# A minibinder against a hemerythrin-like protein

The binder covers a largely helical surface of a hemerythrin-like metal-binding domain-containing protein from Negativicutes. Small alanine side chains and a tyrosine run along this surface, interspersed with histidines and charged residues. All structures and effects on binding described here are computed predictions, with no experimental measurements behind them.

Target sequence: MFGWKEQYSCNIAEVDKQHKQLFRLAGDLHDLLQAPERFDKYDEIRRVLGELADYAVYHFSFEEKLMTEHGFDAAQFKYHQAEHTAFTHKIKHLAQQDFDKNQQQTIANALVFAVNWIDKHILDTDKRYVEFLNSKDVH

Starting binder sequence: GFREELESIIKDFKLVMPQLIDMFEDAVEDGDTEEAAEILDEMLEVIASFLDQLRKLIEKYRSQ

Modelled complex:
Amino acid sequence: MFGWKEQYSCNIAEVDKQHKQLFRLAGDLHDLLQAPERFDKYDEIRRVLGELADYAVYHFSFEEKLMTEHGFDAAQFKYHQAEHTAFTHKIKHLAQQDFDKNQQQTIANALVFAVNWIDKHILDTDKRYVEFLNSKDVH
Amino acid sequence: GFREELESIIKDFKLVMPQLIDMFEDAVEDGDTEEAAEILDEMLEVIASFLDQLRKLIEKYRSQ
């Protein structure tokens, strides 16, 4: 199921707000993919993929600033930043592909990738910096 | 302890490195040599961080 779940809450209000927005954009993409065929459907889907990528960059910059400003471990930060780069690159790469016959499958692959990535990233990768910041009473 | 810390370091590396490899393969397939080189640099930085974490872990427990 796509969407925000309370288990994703990290007790940092702005991070939770931004994570909810990521799920909302993924949900918009899912809804567009399920919508009836129309001539502008795939243009709209490419636009939403672009919005997701752009918002992800904004969100990742916010998280990276939190980590560096509060002295999060540099080695773990490097891994976190590498995951951010990988997601941004993959979503943008998928959005730029020009597959005349495979557009629906390409977009479905991007959606599955994005949802699984967001879920895993929040529950696994973000946990380390979130626990660190909570231990310092950063909310 | 040592075991839990080592497992965490390895888990983090195993989580991120395949993603970078996939991105590298995409860039090579696309013929984008500049992008492929940038991703390779990122992979090298992650490897360097992994090695640094292992060295610090060994130092932490060797001093006992």

The 64-residue binder meets the target with two helices. Helix 1 runs from target Y79 and R128 past A82 and A86 to K90 and H93, while helix 2 returns from target H89 toward K78 and A75. Each design is compared with the working design, the best one so far, which at first is the starting sequence.

## 1. V16->F

Binder V16, in helix 1, rests against target A82 and E83, and this edit replaces it with phenylalanine. The design ranks worse than the start and is set aside. It cannot be placed on the target with confidence, so its contacts are unknown. The ring may be too large for the space that valine fills.

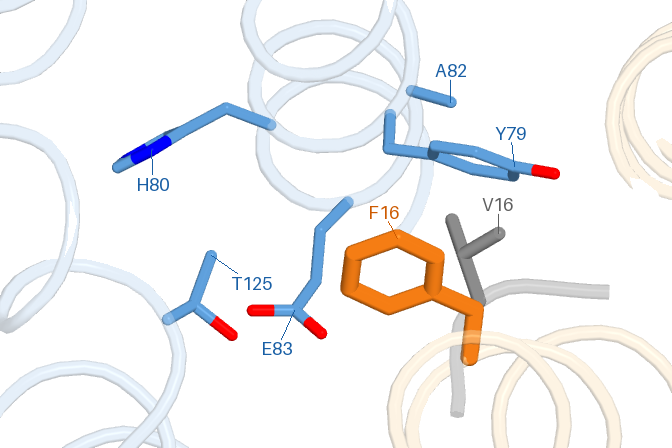
V16->F near target Y79, A82 and E83, with the old side chain in gray, the new one in orange and target residues in blue. Dashes in these pictures mark polar contacts in a single prediction; the text counts only contacts that most of the models share.

## 2. V16->R, E45->R and V46->M

Arginine replaces both binder V16, beside target A82 and E83, and E45, which forms a salt bridge from helix 2 to target K78. Methionine replaces binder V46, which touches target Y79. Predicted affinity falls, and none of the edits is kept.

No reliable bound arrangement emerges. Crowding at position 16 and repulsion between binder R45 and target K78 are both plausible, but the effects cannot be separated.

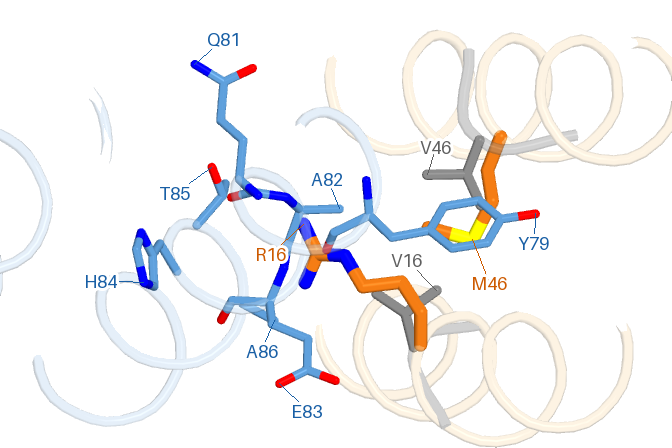
V16->R and V46->M, overlaid on the working design's pose, near target Y79, A82 and E83.

## 3. V16->W

Tryptophan, the largest side chain, takes the place of binder V16 against target A82 and E83. The modelled interaction gets weaker, so valine stays. The binder's placement is uncertain, though a bulky ring could well hold helix 1 away from the target.

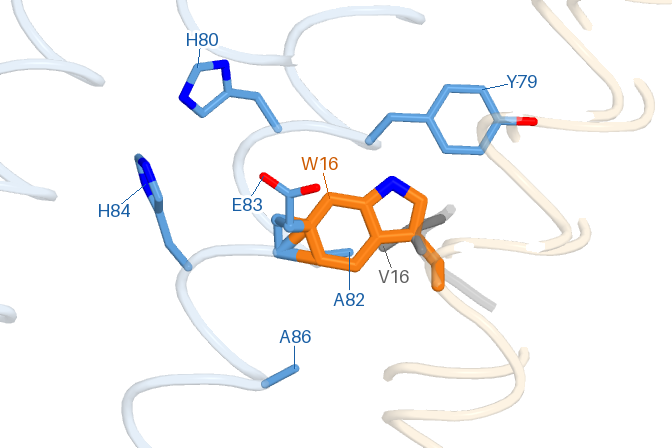
V16->W beside target Y79, A82, E83 and A86.

## 4. V16->T

Threonine keeps the branched shape of binder V16 next to target A82 and E83, but exchanges a methyl group for a hydroxyl. This design scores below the working design and is dropped. Its complex is too uncertain to inspect. Since size hardly changes, the result suggests that valine's nonpolar character matters too: burying a hydroxyl without a partner is costly.

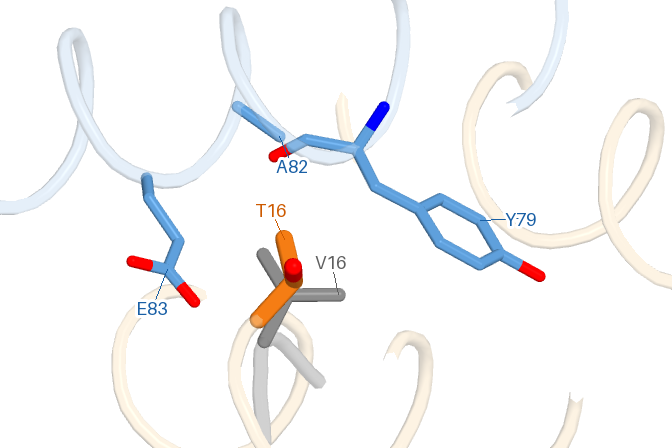
V16->T, overlaid on the working design's pose, with target Y79, A82 and E83.

## 5. E45->W

Binder E45 lies along target K78 and pairs with its charge, and here it becomes tryptophan. The ranking is about the same, and the working design retains E45. The new ring lies against K78 without a salt bridge. Contact with the lysine's hydrocarbon stem may roughly compensate for the lost charge pair.

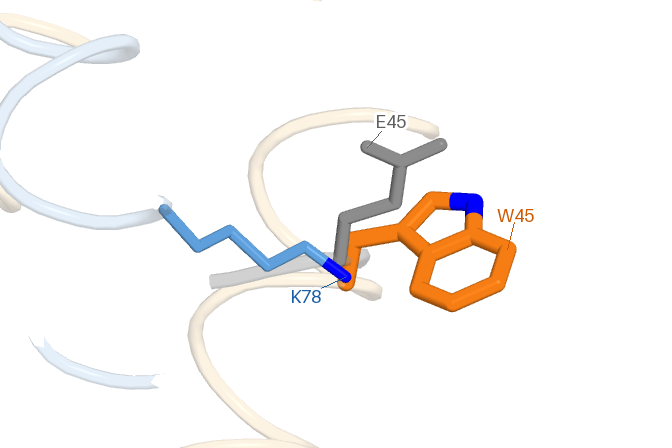
E45->W next to target K78.

## 6. Q19->H

In helix 1, histidine replaces binder Q19, which hydrogen-bonds to target W117. The edit is predicted to diminish binding and is not adopted. There is no dependable model of the new contacts. The shorter, stiffer histidine may be unable to put a polar atom where glutamine does.

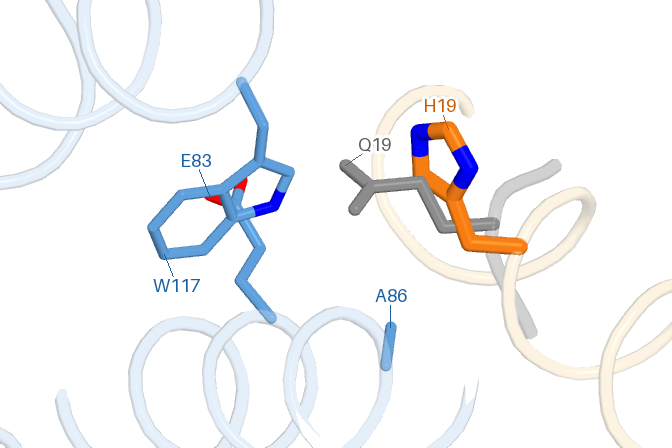
Q19->H among target E83, A86 and W117.

## 7. M23->Y

Binder M23 reaches from helix 1 to target A86, H89 and K90, and this edit makes it tyrosine. Predicted affinity is essentially unchanged, so methionine remains. The tyrosine touches target T85 and H89, apparently trading one patch of contact for another of similar value.

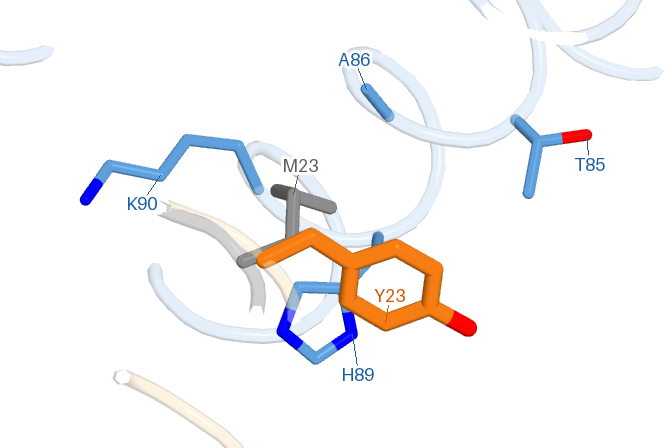
M23->Y with target T85, A86, H89 and K90.

## 8. S49->V

Valine replaces binder S49, a small polar residue in helix 2 that sits against target A75 and K78. The modelled interaction gets much stronger, and this becomes the working design.

V49 keeps both contacts and also reaches target Y79. A nonpolar side chain probably suits the site formed by an alanine, a lysine stem and an aromatic ring. Elsewhere, binder K11 gains a salt bridge to target D124 and binder Q53 settles against Y79, while binder E42 loses contact with target A82.

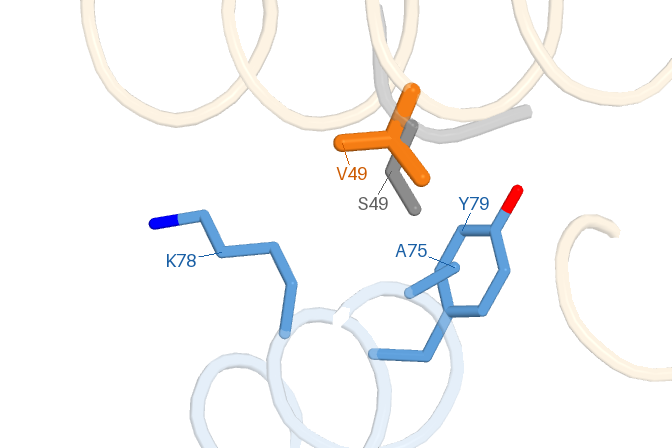
S49->V among target A75, K78 and Y79.

## 9. Q19->S, D22->E and E42->R

Binder Q19, which now touches target E83 as well as bonding to W117, shortens to serine. Binder D22, paired with target K90, lengthens to glutamate, and binder E42, paired with target K78, becomes arginine. The design ranks far worse and is discarded.

S19 only grazes target A86, E22 keeps the K90 salt bridge, and R42 hydrogen-bonds to target T85. Binder L20, E45 and Q53 also lose their packing against target A82, K78 and Y79, respectively. Losing the W117 bond and a K78 charge pair may contribute, but no single edit can be blamed.

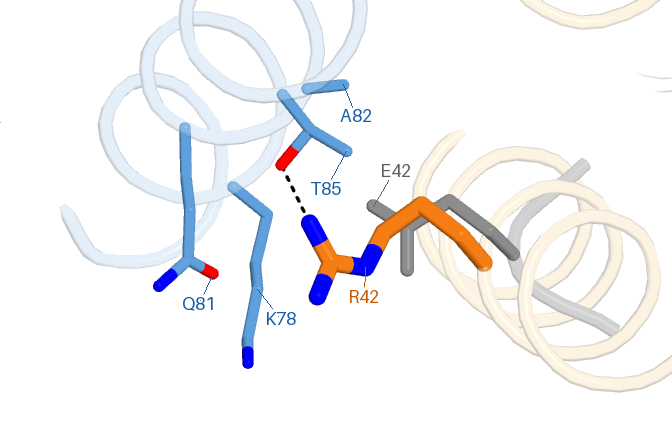
E42->R near target K78, Q81, A82 and T85.

## 10. V49->I

Isoleucine adds one carbon to binder V49, which nestles among target A75, K78 and Y79. Predicted affinity falls, and valine is retained.

I49 touches the same residues, but other interactions disappear: binder V16 against target A82, the salt bridge from binder E42 to K78, and the packing of binder Q53 against Y79. The site seems snug enough that a little extra bulk shifts the binder.

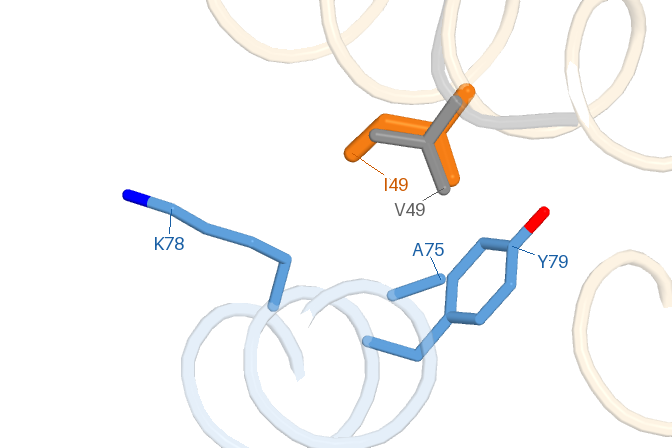
V49->I beside target A75, K78 and Y79.

## 11. V16->W

Tryptophan is now tried in the design carrying V49, where binder V16 contacts target Y79, A82 and E83. It scores far below the working design and is rejected. The prediction gives no trustworthy placement. As in design 3, the likely problem is too little room for the ring.

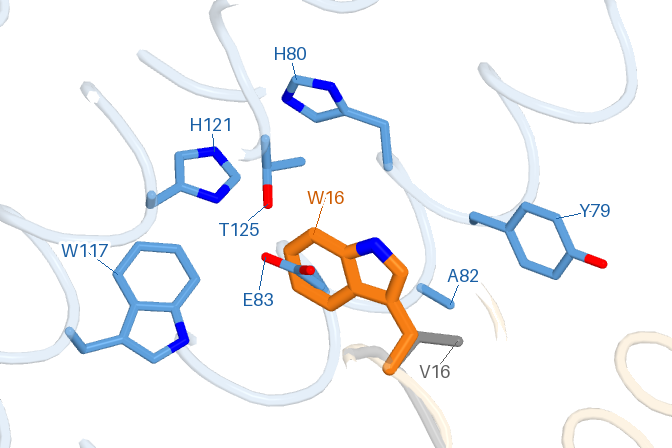
V16->W, overlaid on the working design's pose, near target Y79, A82, E83 and W117.

## 12. D22->W

Binder D22 forms a salt bridge from helix 1 to target K90, and this edit swaps the acid for tryptophan. The modelled interaction gets much weaker, so D22 stays.

W22 leans on K90 with no charge pairing. Binder V16 and L20 lose contact with target A82, and binder Q19 loses its bond to target W117. Unlike the similar swap at position 45, this one appears to unsettle the neighbouring stretch of helix.

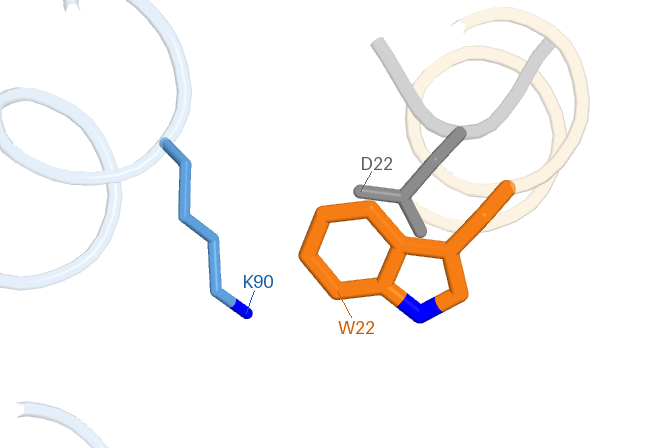
D22->W next to target K90.

## 13. E35->T

In helix 2, binder E35 touches and hydrogen-bonds to target H89, and here it becomes the shorter threonine. The design ranks about level with the working design and is not carried forward.

T35 makes only slight contact with H89. Binder Q19 gains a hydrogen bond to target E83 and binder E42 regains target A82, while the salt bridge from binder K11 to target D124 is lost. These changes may cancel, or the H89 bond may count for little.

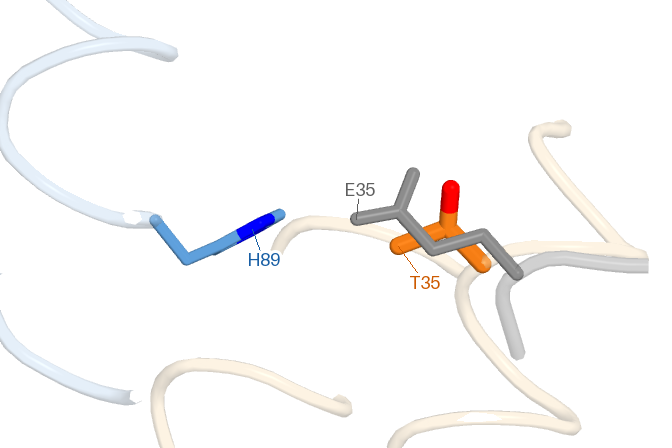
E35->T beside target H89.

## 14. M23->I

Isoleucine replaces binder M23, which in the working design touches target T85, A86 and H89. Predicted affinity rises sharply, and I23 joins V49 in the working design.

I23 sits against target A86, H89 and K90. Methionine has those same partners in the starting design, so the contacts alone do not explain the gain. The compact, branched isoleucine may fit more closely over A86 and give up less flexibility on binding.

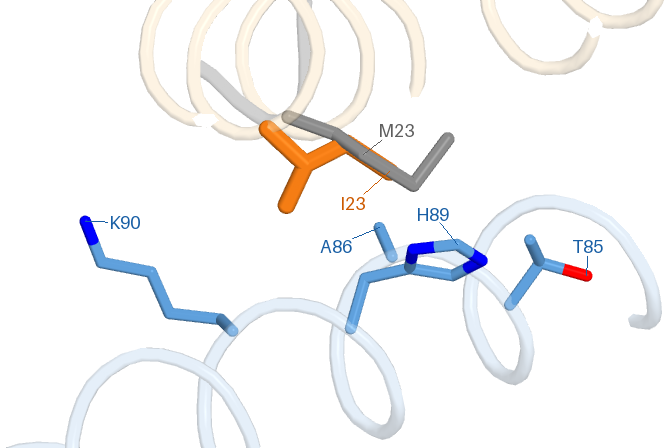
M23->I among target T85, A86, H89 and K90.

## 15. S8->Q, K14->V and V46->I

In helix 1, binder S8, which just brushes target R128, becomes glutamine, and binder K14, with no consistent target contact, becomes valine. In helix 2, binder V46, against target Y79, becomes isoleucine. Predicted binding holds about steady, and the working design is unchanged.

Q8 lies against R128, V14 still has no regular partner, and I46 spans target K78, Y79 and A82. The added contacts bring no net benefit, perhaps because they are worth little or because another effect offsets them, such as valine's lower preference for helices.

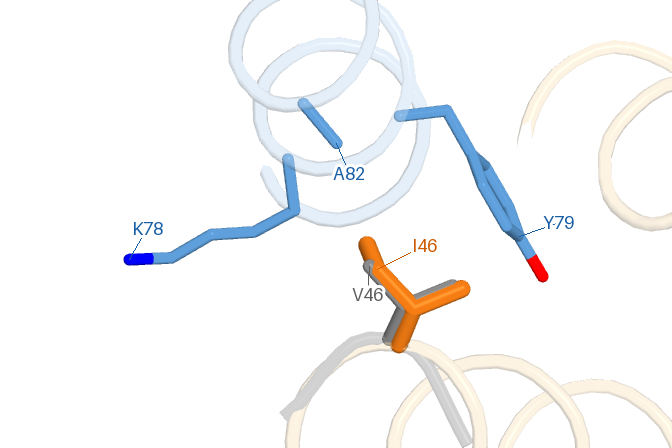
V46->I with target K78, Y79 and A82.

## 16. K14->R, E42->L and V46->I

Binder K14, which lacks a steady target partner, becomes arginine. Binder E42, now resting against target A82, becomes leucine, and binder V46, beside target Y79, becomes isoleucine. Together the edits are predicted to boost binding, and all three are kept.

L42 covers target A82 and T85, I46 touches Y79 and A82, and binder F13 gains contact with Y79. R14 makes no lasting contact. A fuller nonpolar cover over A82 is a plausible cause. Design 15 hints that I46 alone is not enough, but neither design isolates an edit.

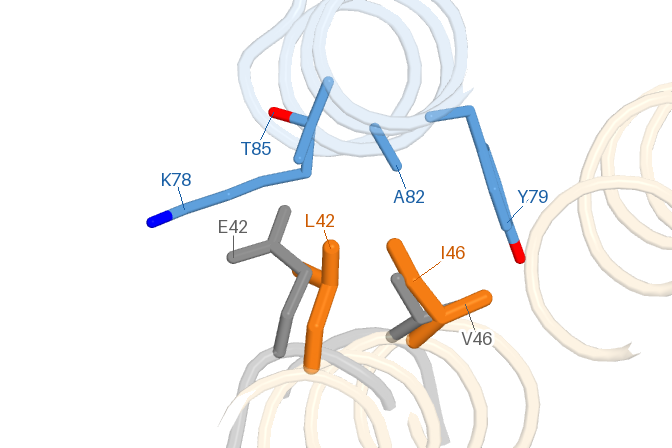
V46->I and E42->L near target K78, Y79, A82 and T85.

## The resulting design and what the target wants

Design 16 is the best overall. It carries K14->R, M23->I, E42->L, V46->I and S49->V, ranks far better than the start, and has a confidently predicted interface.

Final binder sequence: GFREELESIIKDFRLVMPQLIDIFEDAVEDGDTEEAAEILDLMLEIIAVFLDQLRKLIEKYRSQ

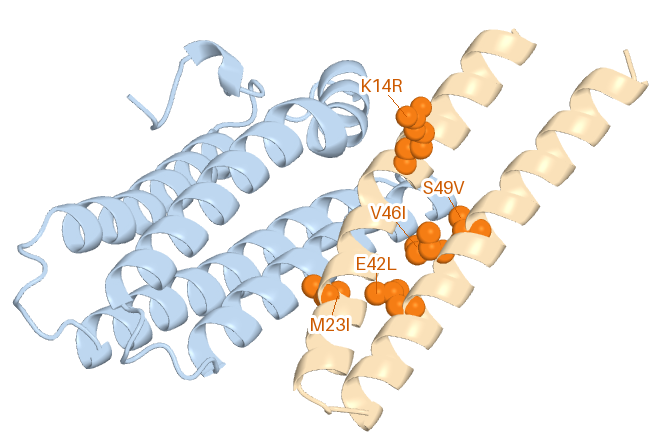
The whole final complex, with the target in pale blue, the binder in pale orange and side chains that differ from the start as orange spheres.

The predictions favor medium-sized, branched, nonpolar side chains over the target's alanines and Y79. The clearest cases are binder V49 against target A75, K78 and Y79, and binder I23 against target A86, H89 and K90. Binder V16, over target Y79, A82 and E83, ranks above every replacement tried. Binder L42 and I46 extend this strip around A82, though they are supported only as a group with R14.

Around the strip, the predictions favor keeping polar partners: binder Q19 for target W117 and binder D22 for target K90. The salt bridges from binder D12 to target R128 and from binder D26 to K90 persist in the final model but are untested. Binder positions 35 and 45 appear more tolerant.

The changes to avoid, according to the predictions, are aromatic or polar residues at binder position 16, histidine at 19, tryptophan in place of the acid at 22, and even the small step from valine to isoleucine at 49.